# Design review: a minibinder for an ArnR1-like winged helix domain

The target is an ArnR1-like winged helix-turn-helix domain-containing protein from Methanomicrobia.

Target sequence: MNTEGMPLWKGTLDIPPKIGDDTKKMKRGVSTRSRWEIIQDILDVIVTTENRAKKTRIMKMAYLDWKNFQRHFGFLIDSGFIVEIDDPSEGTVYGLTRRGKELRSKLKDLELVVSV

Starting binder sequence: DSDLVVRLINRLFDAMYNRIVRDSDELDRFLDSMLEELDREDPGDDSERAREVVASFAEFFADILDQRRRRRRRQ

Modelled complex:
Amino acid sequence: MNTEGMPLWKGTLDIPPKIGDDTKKMKRGVSTRSRWEIIQDILDVIVTTENRAKKTRIMKMAYLDWKNFQRHFGFLIDSGFIVEIDDPSEGTVYGLTRRGKELRSKLKDLELVVSV
Amino acid sequence: DSDLVVRLINRLFDAMYNRIVRDSDELDRFLDSMLEELDREDPGDDSERAREVVASFAEFFADILDQRRRRRRRQ
């Protein structure tokens, strides 16, 4: 089998080419997220939505069903990481508090420690 | 090492979710008990990095618990 011209995937047919770890990571990242990973995703959605995100948008973009979302979102509200904002033009939206931004920063540090 | 960190962090979040601890003193005792249990079950792990990460999260949660306690006392 030829390995010419593609050193990144070397040895295409002596063994089925081993695509990097993306396939394994993708399975774990979507279907088996740990609690802190889910929290990180929720916080990231809010930040990328200009710190003013609708509840349903957070649930959808964090890939959560309603039951799991209510549990995690409730924890974030009760602990003071997320605050409800009543906007005259947009209605009820949610943003990170200062403590919520600190939690997000700590979760990014954790991600670096556990990344392999 | 990283498996230990994940387990400890998940235990901390579970404690906060289920309101197992009510103030920073209870959190400290919970952490001590948890770390002692893990050392007994996984004796080969001495990662200073794992302890530093967990302590950082615990300190952060302790501030939250103390703030909640102060608010209850005002009422």
């Amino acid at each position: 089998m030829n390995t010419e011209g593609m050193p990144l995937w070397k040895g295409t047919l002596d063994i089925p080419p081993k695509i990097g770890d993306d396939t394994k990571k993708m399975k774990r990242g979507v279907s088996t997220r740990s609690r802190w990973e889910i929290i990180q995703d929720i916080l990231d959605v809010i930040v990328t939505t200009e710190n003013r995100a609708k509840k349903t948008r957070i649930m959808k973009m964090a890939y959560l069903d309603w039951k799991n979302f209510q549990r995690h979102f409730g924890f974030l509200i009760d602990s003071g990481f997320i605050v409800e904002i009543d906007d005259p033009s947009e209605g009820t939206v949610y943003g990170l508090t200062r403590r919520g931004k600190e939690l997000r920063s700590k979760l990014k540090d954790l991600e670096l420690v556990v990344s392999v | 090492d990283s498996d230990l960190v994940v387990r400890l962090i998940n235990r901390l979040f579970d404690a906060m979710y289920n309101r197992i601890v009510r103030d920073s003193d209870e959190l400290d005792r919970f952490l001590d008990s948890m770390l002692e249990e893990l050392d007994r079950e996984d004796p080969g792990d001495d990662s200073e990095r794992a302890r530093e990460v967990v302590a950082s999260f615990a300190e952060f949660f302790a501030d939250i618990l103390d703030q909640r306690r102060r608010r209850r006392r005002r009422q």

Every structure and every effect described here is computed; none has been tested at the bench.

## Helix 1 against R35, W36 and F75

Status of N10V + Y17W: predicted affinity falls far below that of the starting design, which stays the best design so far. Y17, in binder helix 1, lies against the target's R35, I39, R71, H72 and F75 and hydrogen-bonds to H72. N10, on the same helix, only grazes S34, R35 and W36. Tryptophan is larger and lacks tyrosine's hydroxyl, which may disturb this site, but the model gives no reliable pose to confirm it, and the two mutations are not separated.

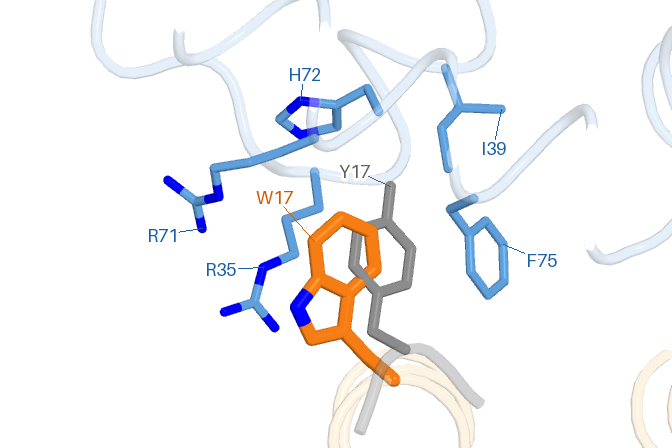
Close-up of Y17W near target residues R35, I39, R71, H72 and F75, with the old side chain gray, the new one orange and the target blue. Throughout, dashed lines are the polar contacts of just the one model drawn; the text follows the consensus of the predictions, so the two can differ.

S2R + D14L + S56R is predicted to be unfavorable for binding, so the best design so far does not change. D14, in helix 1, forms a salt bridge with the target's R35; L14 has no charge and makes only slight contact there. In helix 3, S56 gives up its hydrogen bond to K106, and R56 adds little. R2 still rests on V114, and N10 gains a hydrogen bond to the backbone of R35. Losing the D14 charge pair is a plausible cause, though not an isolated one.

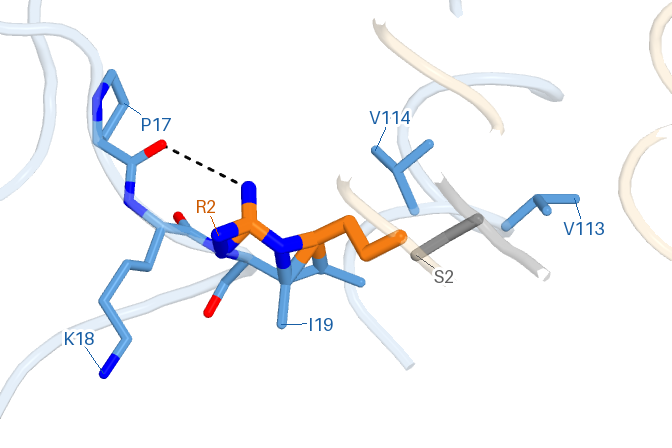
Close-up of S2R near target residues V113 and V114.

With D14I + F60N installed, the binder is predicted to prove much inferior, and the starting design is kept. D14I again removes the negative charge facing R35. F60, in helix 3, sits against the target's F81, E102, L103 and K106, where asparagine is smaller and polar. Either loss could matter, but the modelled complex is too uncertain to show new contacts.

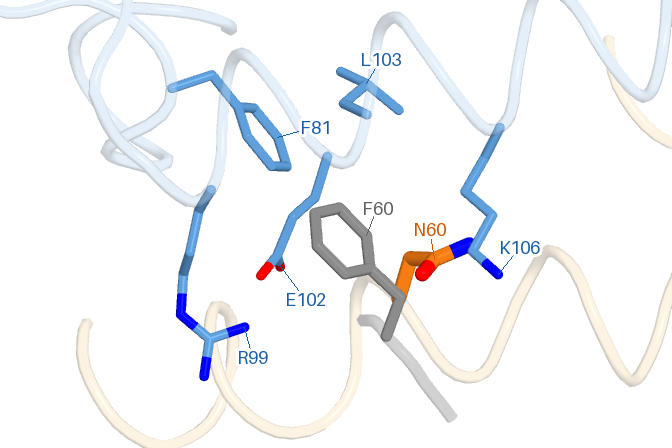
Close-up of F60N near target residues F81, R99, E102, L103 and K106.

Annotation for F13E + R49S + F60M: probably a much worse binder, by prediction; the best design so far stands. F13, in helix 1, packs against the target's W36, I39 and F75, so F13E probably sets a charge among largely nonpolar neighbors. R49, in helix 3, has only light contact with V113, and F60M changes the helix 3 site described above. No dependable pose shows how the three combine.

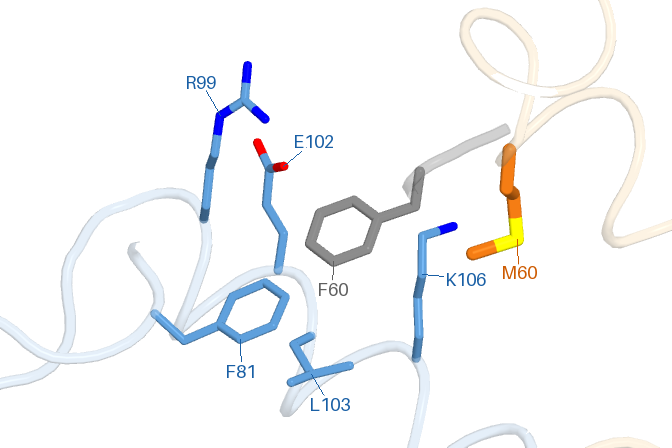
Close-up of F60M, laid onto the earlier design's pose, near target residues F81, E102, L103 and K106.

Status of F13W + Y17W + F60I: predicted affinity is greatly diminished versus the best design so far, which is retained. All three positions hold aromatic residues that touch the target: F13 and Y17 from helix 1, F60 from helix 3. The replacements are all hydrophobic, so greasiness alone does not appear to be enough. Without a trusted pose, the contacts cannot say which swap costs most.

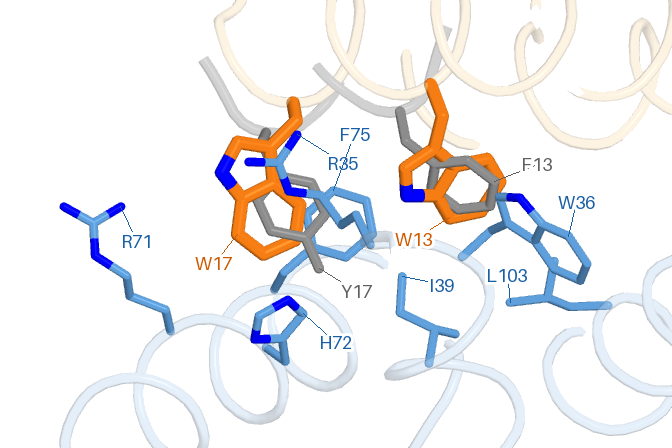
Close-up of F13W and Y17W near target residues R35, W36, I39, H72 and F75.

N10F + Y17W + V53F is predicted to be strongly unfavorable for binding, and the starting design remains the base. N10 lies near the target's R35 and W36, while V53, in helix 3, lightly touches L110 and V113. Y17W alters the tyrosine that contacts H72 and F75. Three larger aromatic side chains may crowd the interface, an inference the unsettled model cannot check.

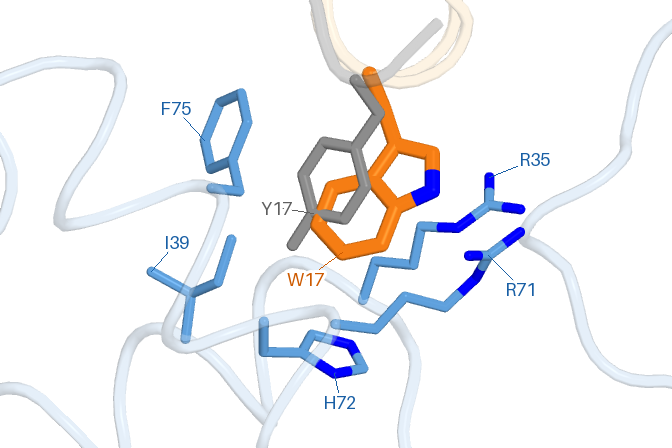
Close-up of Y17W, from the design that also carries N10F and V53F, near target residues R35, I39, R71, H72 and F75.

## The middle of helix 3, facing F81, E102 and K106

With S56K + F60Q + D63A installed, the binder is predicted to prove about equivalent, so the best design so far is not replaced. K56 loses the hydrogen bond to the target's K106, Q60 keeps only K106 of its former partners, and A63 gives up a faint contact with R99. The binder also shifts, losing S2, M16 and R19 contacts. In return, I64 packs against L103 and makes a backbone hydrogen bond to R99, while N10 hydrogen-bonds to W36. These gains may offset the losses.

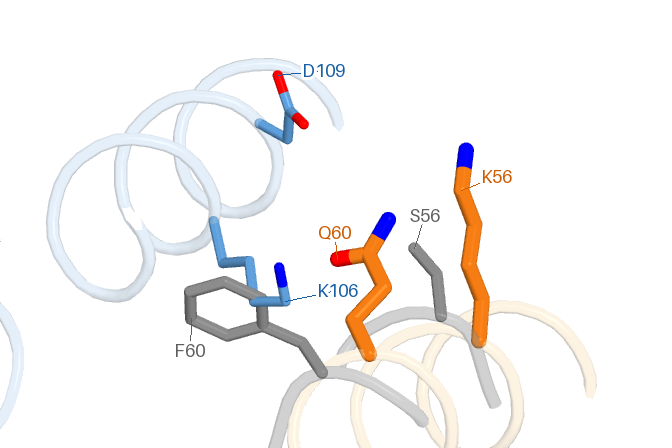
Close-up of S56K and F60Q near target residues K106 and D109, with the old binder laid onto the new pose.

Annotation for R49Y + S56W + F60I: probably a much worse binder, as modelled, leaving the starting design in place. All three sit on helix 3. R49 is near the target's V113, S56 hydrogen-bonds to K106, and F60 covers F81, E102, L103 and K106. W56 swaps a small polar side chain for a bulky aromatic one, which may fit poorly, but no firm pose supports blaming it over the others.

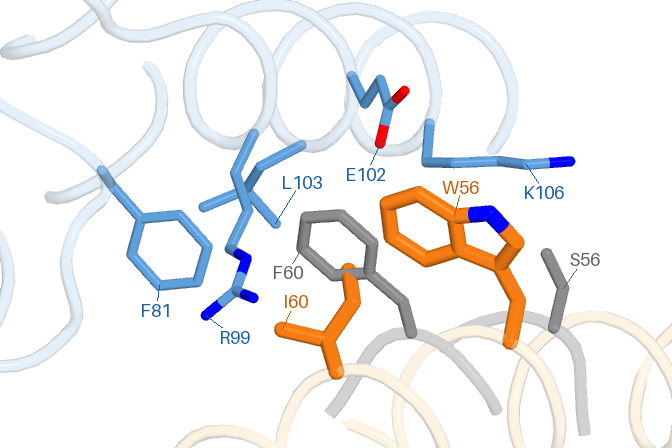
Close-up of S56W and F60I near target residues F81, E102, L103 and K106.

Status of F60W + I64A: predicted affinity is diminished versus the best design so far, which carries on. I64, one helix turn beyond F60, packs on the target's F81 and R99. Alanine offers much less surface there, a likely loss, while F60W keeps an aromatic ring but enlarges it. The model does not place either new side chain with confidence.

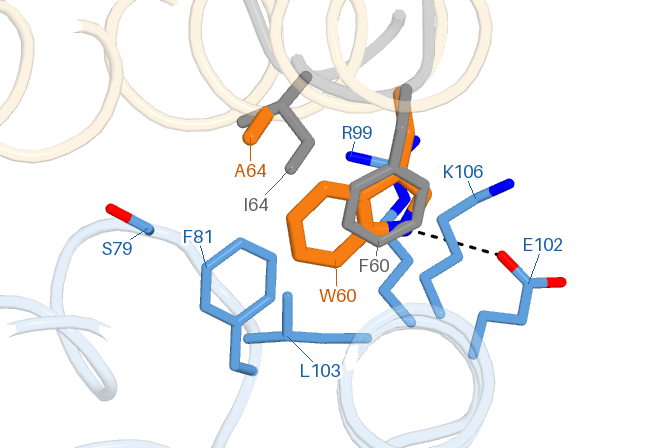
Close-up of F60W and I64A near target residues F81, R99, E102, L103 and K106.

D14N + Y17E + F57E is predicted to be strongly unfavorable for binding, and the starting design is still the one to build on. D14N removes the charge that pairs with the target's R35. Y17E replaces the ring lying against I39, H72 and F75, and F57E, in helix 3, puts a charge where phenylalanine packs on K106, L107 and L110. Lost nonpolar packing is a reasonable suspicion, though no reliable pose emerges.

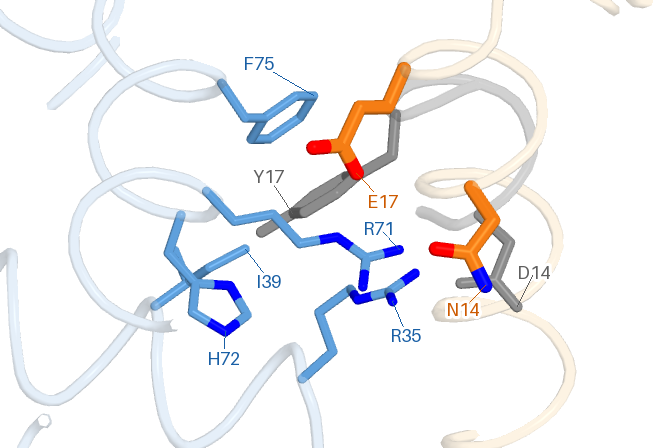
Close-up of D14N and Y17E, laid onto the earlier design's pose, near target residues R35, I39, R71, H72 and F75.

With Y17F + N18D + F60Q installed, the binder is predicted to prove roughly equivalent, and the best design so far holds. F17 loses the hydrogen bond to the target's H72 and its packing on I39, but stays against R35, R71, H72 and F75. D18, also in helix 1, forms salt bridges with R35 and R71. Q60 still packs on F81, E102 and L103 and hydrogen-bonds to the backbone of R99. The new charge pairs may compensate for what Y17 gives up.

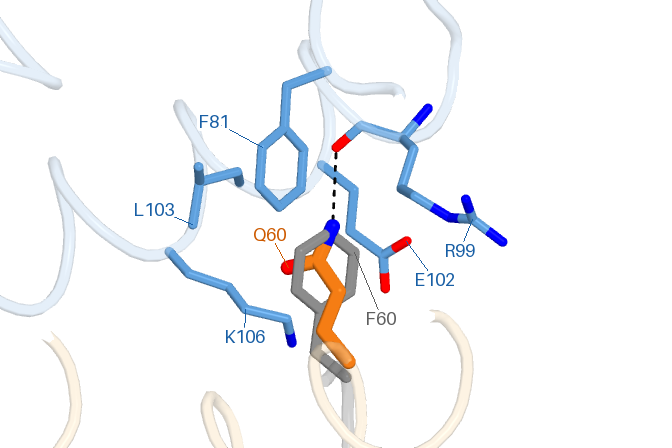
Close-up of F60Q near target residues F81, R99, E102, L103 and K106.

## N10 and F60, on opposite helices

Annotation for N10E + D25R + F60L: probably a much better binder, by prediction, and it becomes the best design so far. E10 packs on the target's R35 and hydrogen-bonds to the backbone of R35 and W36, where N10 made only passing contact. L60 keeps all of F60's partners and adds R99. R25, in helix 2, touches nothing on the target. I9 loses W36 and R19 loses its salt bridge with D78, while V5, F57 and I64 gain packing. A negative charge beside R35 is a likely benefit, but the mutations' shares are unknown.

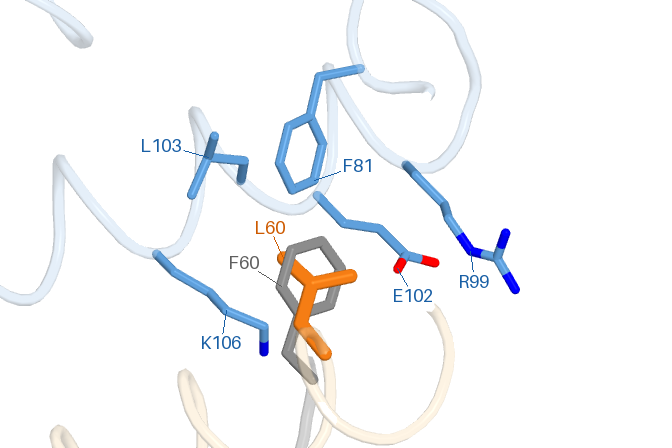
Close-up of F60L near target residues F81, R99, E102, L103 and K106.

## Helix 2, away from the target

Status of M34L + E41Q: predicted affinity is about the same as that of the best design so far, so the E10/R25/L60 version is kept. Both residues are in helix 2, and neither touches the target before or after mutation. The one contact lost is V6 packing on V114. Swapping side chains this far from the interface would be expected to matter little.

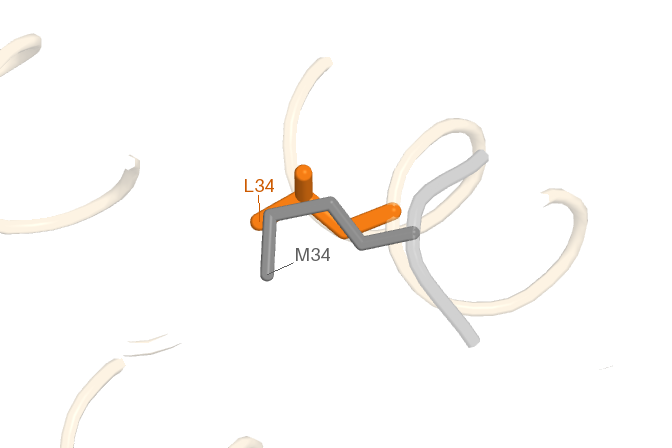
Close-up of M34L, with no target residue near enough to be drawn.

## Back to helix 1: V6, F13 and Y17

V6A + F13M + D42I is predicted to be strongly unfavorable for binding, and the best design so far is unchanged. M13 packs on the target's R35 and W36 but loses F13's contacts with I39 and F75. A6 makes only light contact, and I42, in a loop, makes none. D14 and S56 gain some packing. Losing the aromatic ring at position 13 may be costly, though the trio leaves this unproven.

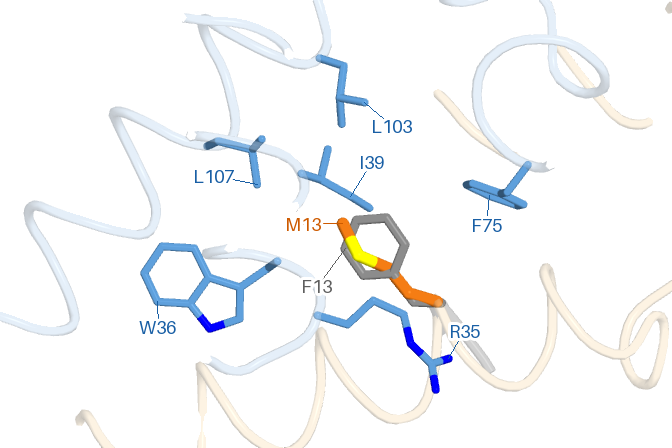
Close-up of F13M near target residues R35, W36, I39 and F75.

With Y17P + L60G installed, the binder is predicted to prove far inferior, so the E10/R25/L60 design stays. Proline tends to disrupt helices and cannot replace tyrosine's contacts with the target's R35, I39, R71, H72 and F75. Glycine has no side chain to cover F81, E102, L103 and K106. Both changes plausibly hurt, but the model finds no trustworthy pose.

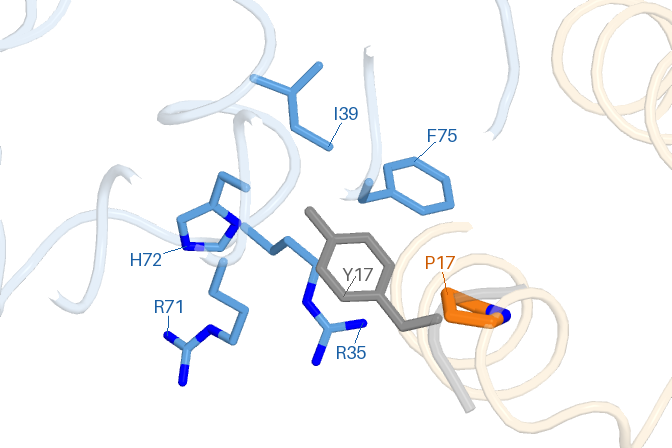
Close-up of Y17P, laid onto the earlier design's pose, near target residues R35, I39, R71, H72 and F75.

## The charged edge of helix 3, and E10

Annotation for S56G + D63R: probably a better binder, as modelled, and it becomes the best design so far. R63, in helix 3, forms a salt bridge with the target's E102, where D63 only brushed R99. G56 gives up the hydrogen bond to K106. V6 loses V114, and L60 loses R99 and K106. The new pairing of opposite charges probably outweighs these losses, although G56 is not tested apart from it.

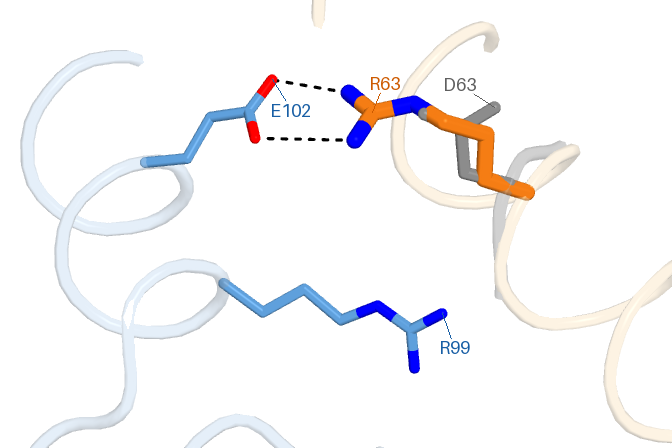
Close-up of D63R near target residues R99 and E102.

Status of E10W + R49L + R68L: predicted affinity is greatly diminished versus the best design so far, which keeps G56 and R63. E10 forms a salt bridge with the target's R35 as well as hydrogen bonds to the backbone of R35 and W36. R49 packs on V113, and R68, in helix 3, hydrogen-bonds to S79. All three replacements remove charge, a likely cost, but their new positions cannot be modelled with confidence.

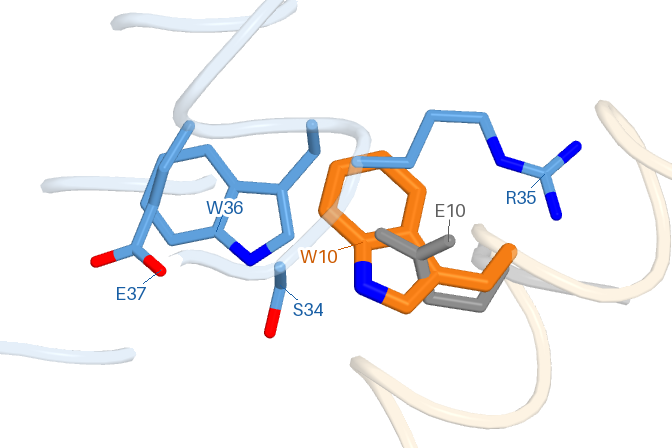
Close-up of E10W, laid onto the earlier design's pose, near target residues S34, R35, W36 and E37.

## The resulting design

The overall best carries N10E + D25R + S56G + F60L + D63R and is predicted to bind much better than the starting design.

Final binder sequence: DSDLVVRLIERLFDAMYNRIVRDSRELDRFLDSMLEELDREDPGDDSERAREVVAGFAELFARILDQRRRRRRRQ

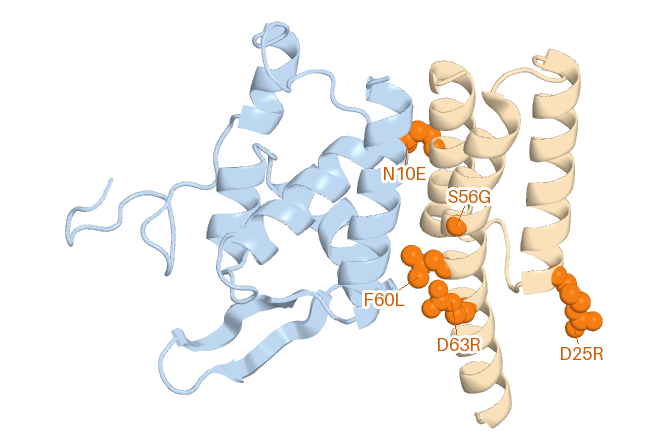
The whole final complex, with the target pale blue, the binder pale orange and the side chains that differ from the start shown as orange spheres.

## What this target wants from a binder

The predictions favor two binder helices working together. On helix 1, acids at positions 10 and 14 suit the target's R35. E10 arrives in a much better design, and every design that replaces D14 with an uncharged residue scores worse in prediction, always alongside other mutations. F13 and Y17 cover I39 and F75. Tryptophan, glutamate and methionine at 13, and tryptophan, glutamate and proline at 17, all appear in much weaker designs. Phenylalanine at 17 is tolerated in one design that also gains D18, so the hydroxyl may not be essential.

On helix 3, nonpolar side chains at 57 and 64 suit the mixed surface around L103, L107, L110 and F81. Position 60 is selective: leucine appears in the best designs and glutamine in two neutral ones, while asparagine, methionine, isoleucine, tryptophan and glycine appear in weaker ones. Neither size nor greasiness alone explains that pattern. Arginine at 63 suits E102. The hydrogen bond from S56 to K106 seems dispensable, since glycine and lysine are both tolerated, but arginine and tryptophan there accompany weaker predictions.

The predictions advise against removing charge near R35, breaking helix 1, or putting acids in place of F13, Y17 or F57. Keeping R49 and R68 also looks prudent, though neither has been varied alone.